Client: The target is membrane-associated guanylate kinase, WW and PDZ domain-containing protein 1, from Crassostrea gigas.

Target sequence: MEFTITLQQLETGFGFRIIGGTEEGSQVSVGHIVPNGSADLDGRLRTGDEITHVDGQNVINSSHHHVVSLMRLAGQRGHVTLGVRRRVLGVVSVNLLRCVTVVKE

Starting minibinder sequence: QFELARSIGAIEIDVPVRDTDEAREIESAFRDVIKGSDYRLRAELEENDDGHKLRLVAYPINPSLAGAGEEPLRAFVKYLTDNGIRFRASTLV

Predicted starting complex, target first:
């Protein structure tokens, strides 16, 4: 499943952690979501979601540093638009299979 | 985990280590890498059932510096990779 969200920046930033990236051999993904932060209040992000785009830039196979720098630039604008890819139970697509090895157990 | 790890731009690196001597060696290497940079470091050693975990938190002195200090993370990742040390990185945005 792929979707796009737009988050507004709050005093606490966008309110989630970026994990992974090419430095670790993984896709950049959503880690901890800060309670009552922007991402939490929006409610659409989940831990383990893969980030595919930041403000229209493709970040598939991107470094952790690069995605963080794009997020900081988005913070200067006050908002960010994320392309997101999520594993969907009972539905398999070629794009979701490439996200594959994040088995939640 | 609040204070420093909750700063926007804070980078957290978790490194499993065998003992306190290894933890000190890795912490010292990270301090050398970030010396003179726009980052500060806190280090914590946690003892778990299966061993020790070194938690390194690097946070920007000025959080408004977009992209600043990425070189210290890159240099430290190279150190870890060159020495075959596994790790996990996480950044608050």

Consultant: All the structures and effects we discuss are predictions from a structural model, plausible but unverified by measurement.

Client: Does A5L/G67A in the binder weaken or strengthen its grip on the target?

Consultant: Neither, the predicted grip is essentially unchanged. Loop position 5 hydrogen-bonds to target R17 through its backbone, which leucine does just as alanine does. In another loop, A67 rests against target R72, which glycine only grazes, but binder E12 loses its salt bridge to target R17. The starting design remains our reference, the best design so far.

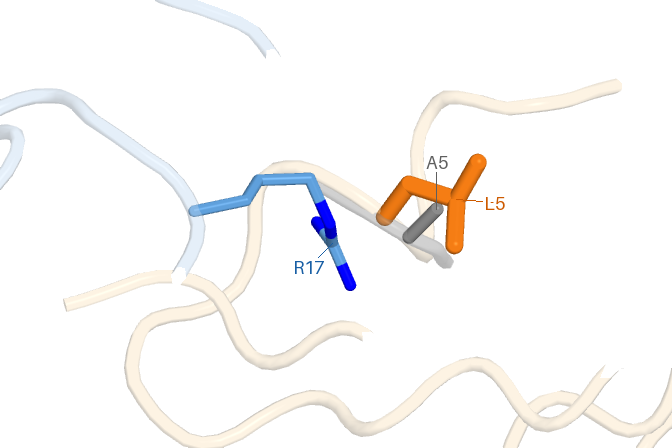
A5L beside target R17, with the old binder laid onto the new pose, the old side chain gray, the new one orange and the target blue. Each close-up shows one of several predicted models, with close polar atoms joined by dashes; the text goes by what most predictions agree on, which may be fewer bonds.

Client: Summarise the binding consequence of the L65Y/L73F mutant.

Consultant: Unaltered binding is predicted. In the binder's second helix, F73 reaches target H65, whereas leucine has no lasting contact. Loop residue Y65 gives up leucine's faint touch on target R72. Neither replacement is kept.

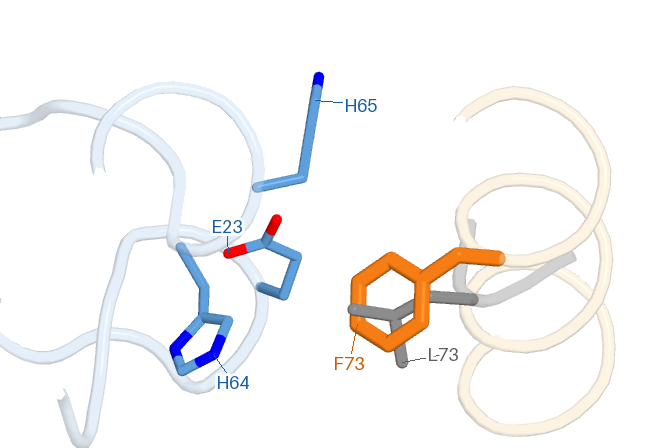
L73F with target E23, H64 and H65.

Client: Does G67D/L92P do anything to binding at all?

Consultant: Not really, it is modelled as neutral. Binder D67 finds no steady partner. In the fourth strand, P92 keeps leucine's contact with target R17 but not with target F16. Binder E12 gains packing against that arginine, while binder A5 loses its backbone bond to it. The reference stands.

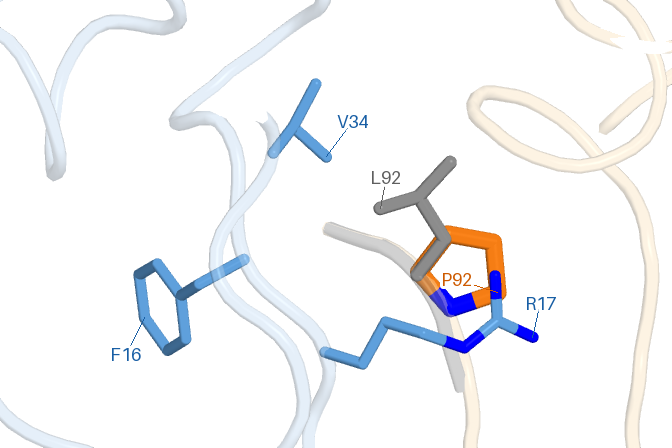
L92P with target F16, R17 and V34.

Client: Does A89I weaken or strengthen the grip?

Consultant: It strengthens the predicted grip. Alanine, in the binder's fourth strand, offers only a backbone hydrogen bond to target E24. Isoleucine keeps that, packs against target G20, E24 and H64, and pairs its backbone with that of G20. Binder S90 also settles against target I19. The larger side chain probably fills space that alanine leaves empty and helps seat the strand. This mutant becomes the reference.

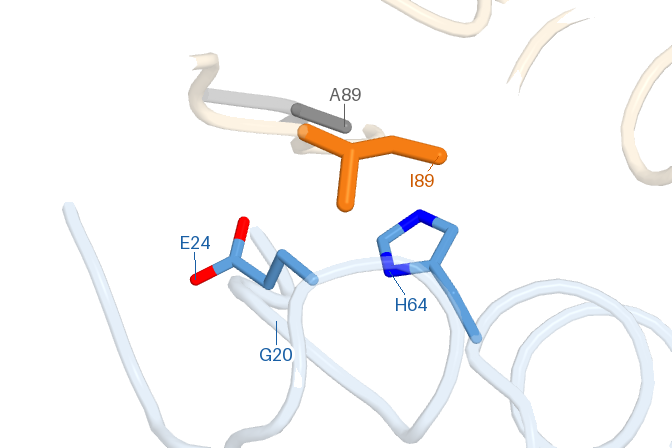
A89I with target G20, E24 and H64.

Client: What is the binding consequence of T91Y?

Consultant: Reduced binding is predicted. Both residues, in the same binder strand, pair with the backbone of target I18 and touch target V68. Only threonine hydrogen-bonds to target H64, presumably because tyrosine carries its hydroxyl too far out. Binder I89 also loses packing against target E24, although binder E70 gains a hydrogen bond to target H65. T91 stays.

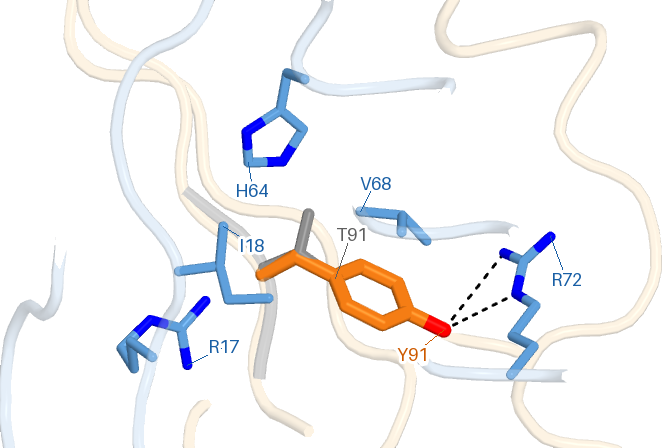
T91Y with target R17, I18, H64, V68 and R72.

Client: Does I89D do anything to binding?

Consultant: Yes, it is predicted to weaken it greatly. The mutant cannot be placed reliably on the target, so there are no new contacts to read. Plausibly a short, charged side chain is costly to strip of water and cannot replace isoleucine's packing against target G20, E24 and H64. It is dropped.

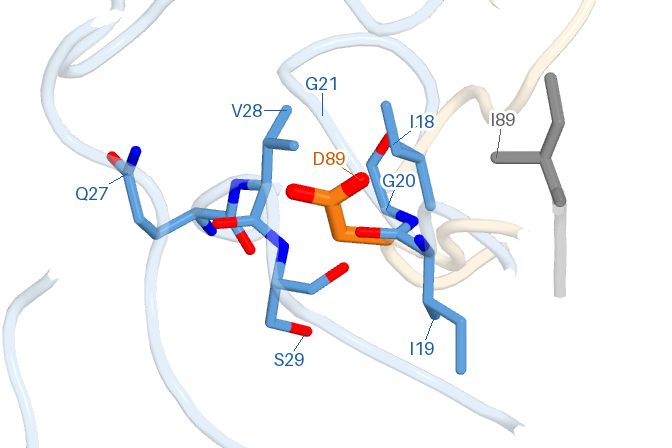
I89D laid onto the earlier design's pose, near target I18, I19, G20 and G21.

Client: Does I89E loosen or tighten the grip?

Consultant: Neither, the computed grip is about the same. Glutamate preserves the backbone bonds to target G20 and E24 and still lies against target H64, despite the like charge of target E23 nearby. Some packing and the salt bridge from binder E12 go, while binder E70 gains a bond to target H65. Charge alone therefore cannot explain the aspartate result, and reaching H64 may matter more. The reference keeps I89.

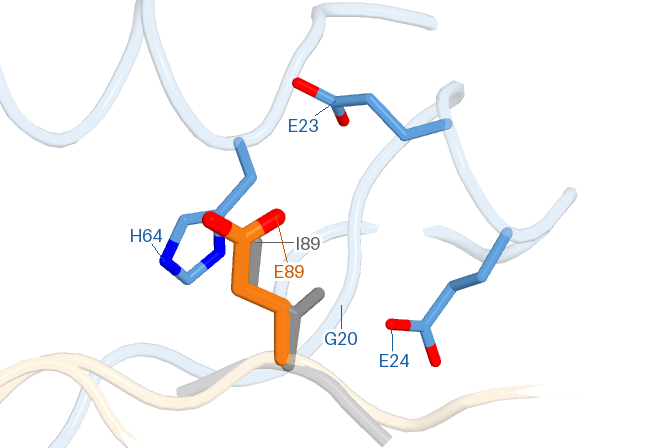
I89E with target G20, E23, E24 and H64.

Client: Summarise what V77T means for binding.

Consultant: Enhanced binding is predicted. This residue of the second helix leans on target E23 both before and after, so the contacts do not explain the gain. Threonine resembles valine in shape, with a hydroxyl for one methyl, which may suit such polar surroundings. V77T joins A89I in the reference.

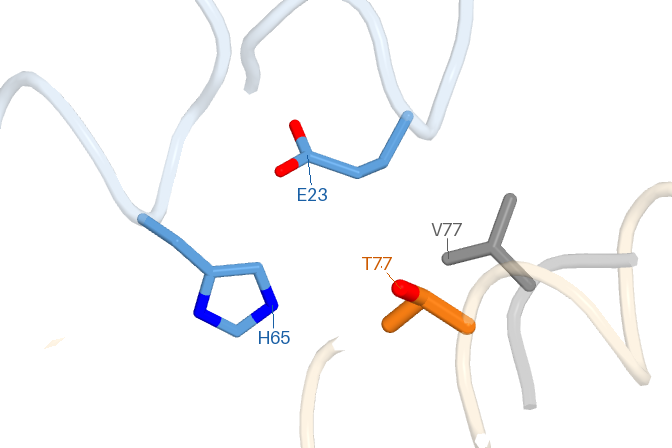
V77T with target E23 and H65.

Client: Does V93I affect binding at all?

Consultant: Not really, the prediction is neutral. The binder's last residue nestles among target F16, I18 and M71 either way, so this hydrophobic pocket seems to accept an extra carbon. Backbone bonds to target F14 and F16 persist, though the one to G15 goes, and binder T77 switches from target E23 to H65. V93 is retained.

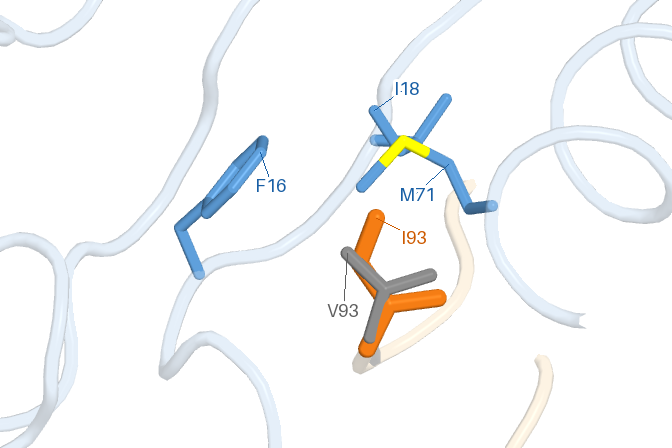
V93I with target F16, I18 and M71.

Client: Is the grip weaker or stronger with A10Y?

Consultant: Neither, it is expected to stay much the same. Alanine's backbone in this binder loop bonds to target R17, while tyrosine makes no stable contact. Binder A5 and S90 also lose their backbone bonds to R17, and binder R74 leaves target H65, which suggests these contacts are not all essential. The reference is unchanged.

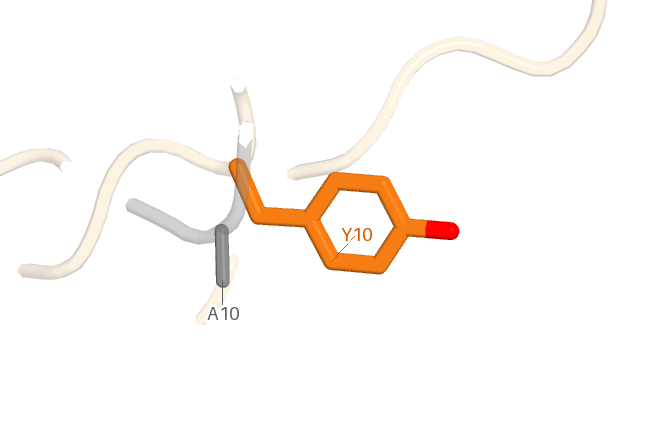
A10Y, with no target residue close enough to be drawn.

Client: What is the consequence of R74Q/L92P for binding?

Consultant: Enhanced binding, as modelled. In the second helix, Q74 lies against target H65 as arginine does. Binder P92 gives up target F16, keeps R17 and adds a backbone bond to target R72. Binder E70 now meets target V68, binder T81 meets target E23, and binder T77 trades E23 for a hydrogen bond to target H65. Binder I89 loses its hold on target G20.

The helix may be better seated overall. L92P is neutral alongside G67D in an earlier design, but no mutant isolates either replacement, so the credit belongs to the pair. Both enter the reference.

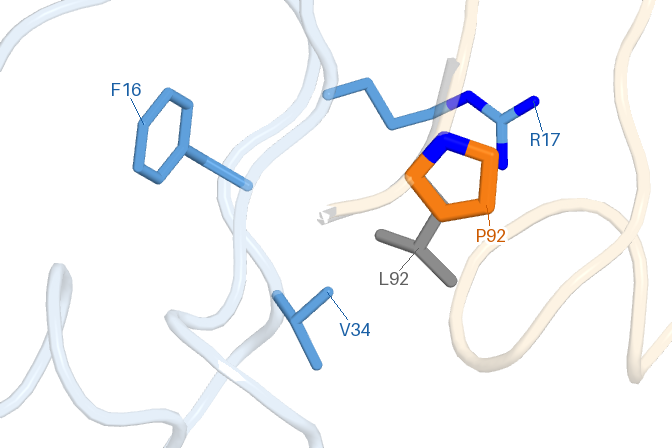
L92P with target F16, R17 and V34.

Client: Does R6P/A68P do anything to binding?

Consultant: Yes, it sharply weakens predicted binding. Neither original loop residue has a steady target contact, nor does P6. The binder shifts, gaining backbone bonds from its P68 to target H65 and from its I89 to target G20. However, binder A10 loses its bond to target R17, and binder E70 loses its bond to target H65 and its packing against V68. Proline restricts the backbone, so either replacement might distort a loop. Both are discarded.

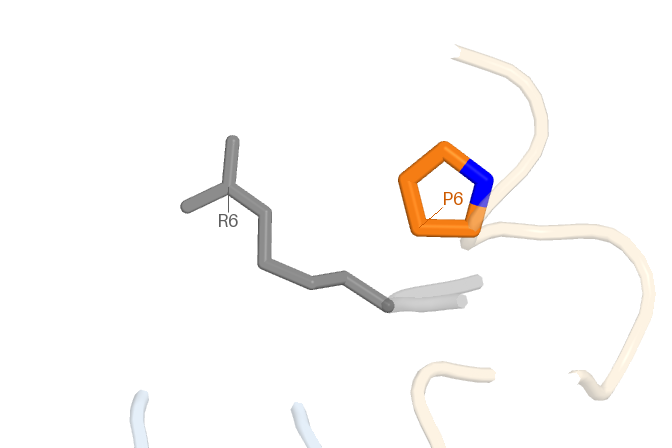
R6P, with the old binder laid onto the new pose and no target residue near enough to draw.

Client: Does I8A weaken or strengthen the hold on the target?

Consultant: Neither, the modelled hold is essentially unchanged. In this comparison, neither isoleucine nor alanine at this binder loop position touches the target consistently, so trimming the side chain appears to cost little. The reference keeps I8.

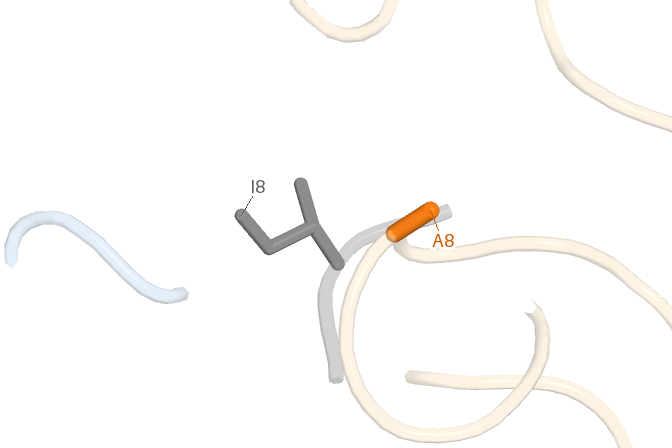
I8A, with the old binder laid onto the new pose and no target residue near enough to draw.

Client: Summarise the binding consequence of E70L/L73I.

Consultant: Enhanced binding is predicted. Both lie in the binder's second helix. E70 bonds to target H65 and packs against it and V68, whereas L70 lies against target V68 and R72. Binder I73 rests on H65, which leucine only brushes. The backbone bond to target R72 passes from binder P92 to binder A68. Nonpolar side chains may cover this face of the target helix better, though their separate contributions are unknown. This mutant is the new reference.

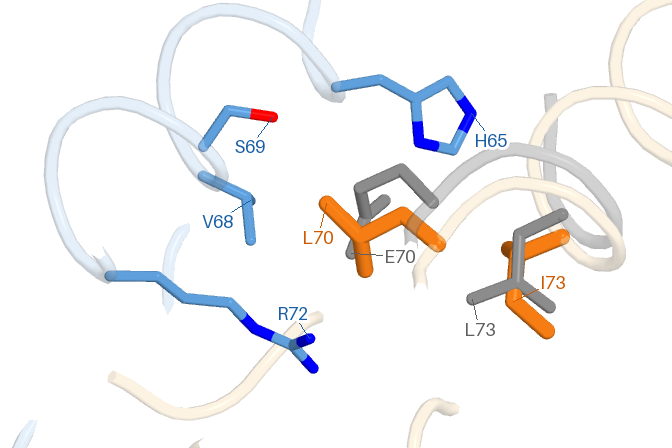
E70L/L73I with target H65, V68, S69 and R72.

Client: Does R6Y/I11L change binding at all?

Consultant: Yes, it is expected to weaken it. Loop residue Y6 presses against target R17, where the original arginine only skims target R17 and H32. Position 11, in the binder's first strand, hardly reaches R17 with either side chain. These contacts do not account for the loss, and the mutant is set aside.

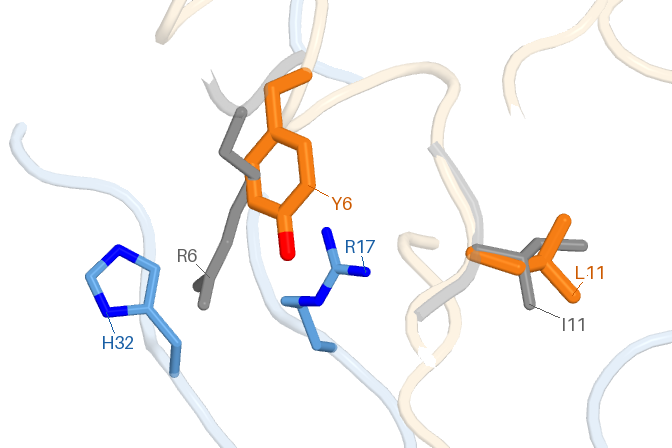
R6Y/I11L with target R17 and H32.

Client: Does H52L loosen or tighten the grip?

Consultant: Neither, according to the prediction. This position in the binder's third strand has no lasting contact with the target as histidine or as leucine. The reference stands.

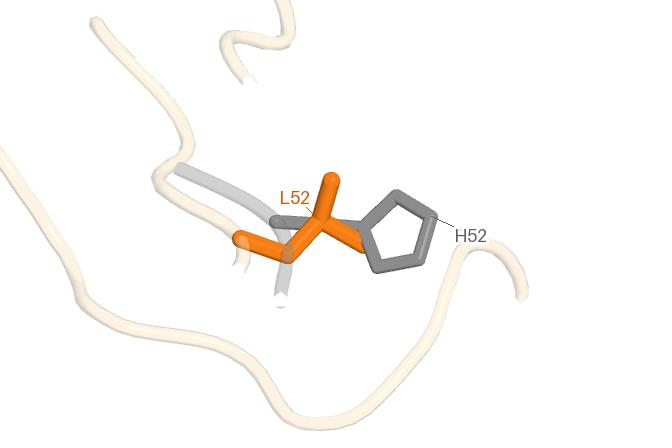
H52L, with no target residue close enough to be drawn.

Client: What does E12R mean for binding?

Consultant: Unaltered binding is predicted. Glutamate in the binder's first strand rests against target R17, while arginine scarcely touches it, and the backbone of binder I8 picks up a bond to R17. Tolerating a charge reversal suggests that attraction between these side chains contributes little. E12 stays.

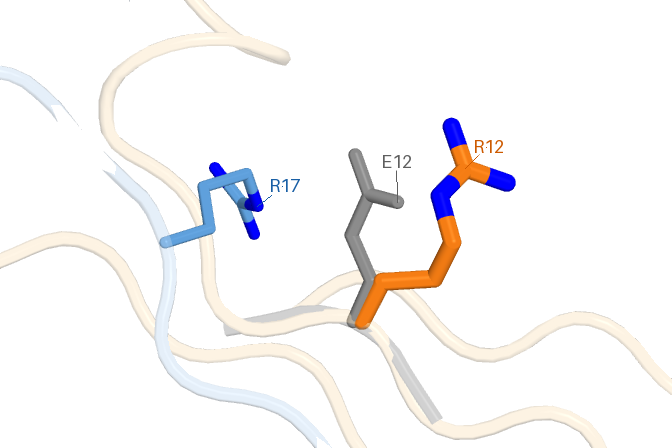
E12R beside target R17.

Client: Does F2L/E12R do anything to binding?

Consultant: Not really, it is computed to be neutral. Binder loop position 2 has no steady partner with either residue. R12 again makes only glancing contact with target R17, and binder I8 again gains its backbone bond. Neither replacement is adopted.

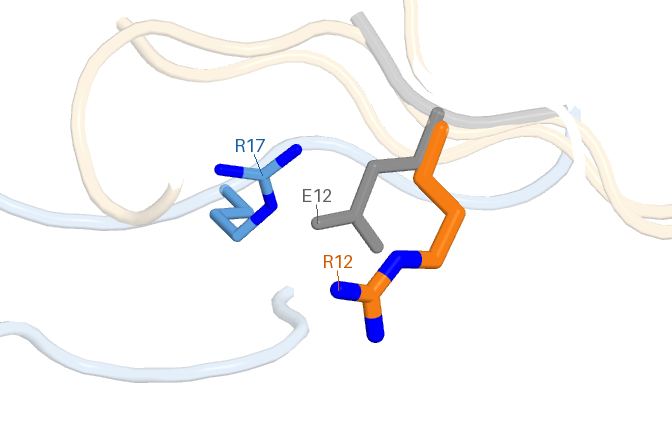
E12R in the double mutant, beside target R17.

Client: Which design is best overall?

Consultant: The reference carrying E70L/L73I/R74Q/V77T/A89I/L92P. It is predicted to bind far better than the starting design, and its interface is modelled with confidence.

Its sequence: QFELARSIGAIEIDVPVRDTDEAREIESAFRDVIKGSDYRLRAELEENDDGHKLRLVAYPINPSLAGAGLEPIQAFTKYLTDNGIRFRISTPV

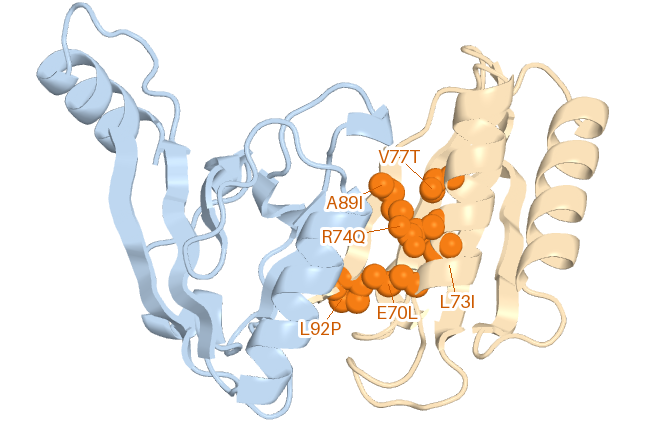
The whole final complex, with the target pale blue, the binder pale orange and the side chains that differ from the start as orange spheres.

Client: What does this target want from a binder?

Consultant: The predictions favor a terminal strand that pairs with the target's backbone at F14, G15, F16 and I18. It should end in a branched hydrophobic residue at 93, valine or isoleucine, for the pocket of target F16, I18 and M71. At binder 91 they favor threonine, which bonds to target H64, and at 89 a side chain long enough to pack against that histidine, with isoleucine and glutamate faring alike. Binder R88 forms a salt bridge with target E24 and binder S90 bonds to target R17, though no mutant tests either. Proline is accommodated at 92.

They also favor a helix lying along target H65, V68 and R72. It has aliphatic side chains at binder 70 and 73, supported as a pair, glutamine at 74, supported together with P92, and a small polar threonine at 77.

The predictions argue against aspartate at binder 89, tyrosine at 91, and the combinations R6P/A68P and R6Y/I11L. The replacements tried at binder 2, 5, 8, 10, 12 and 52 make little difference, and the predicted gains all come from the fourth strand and the second helix.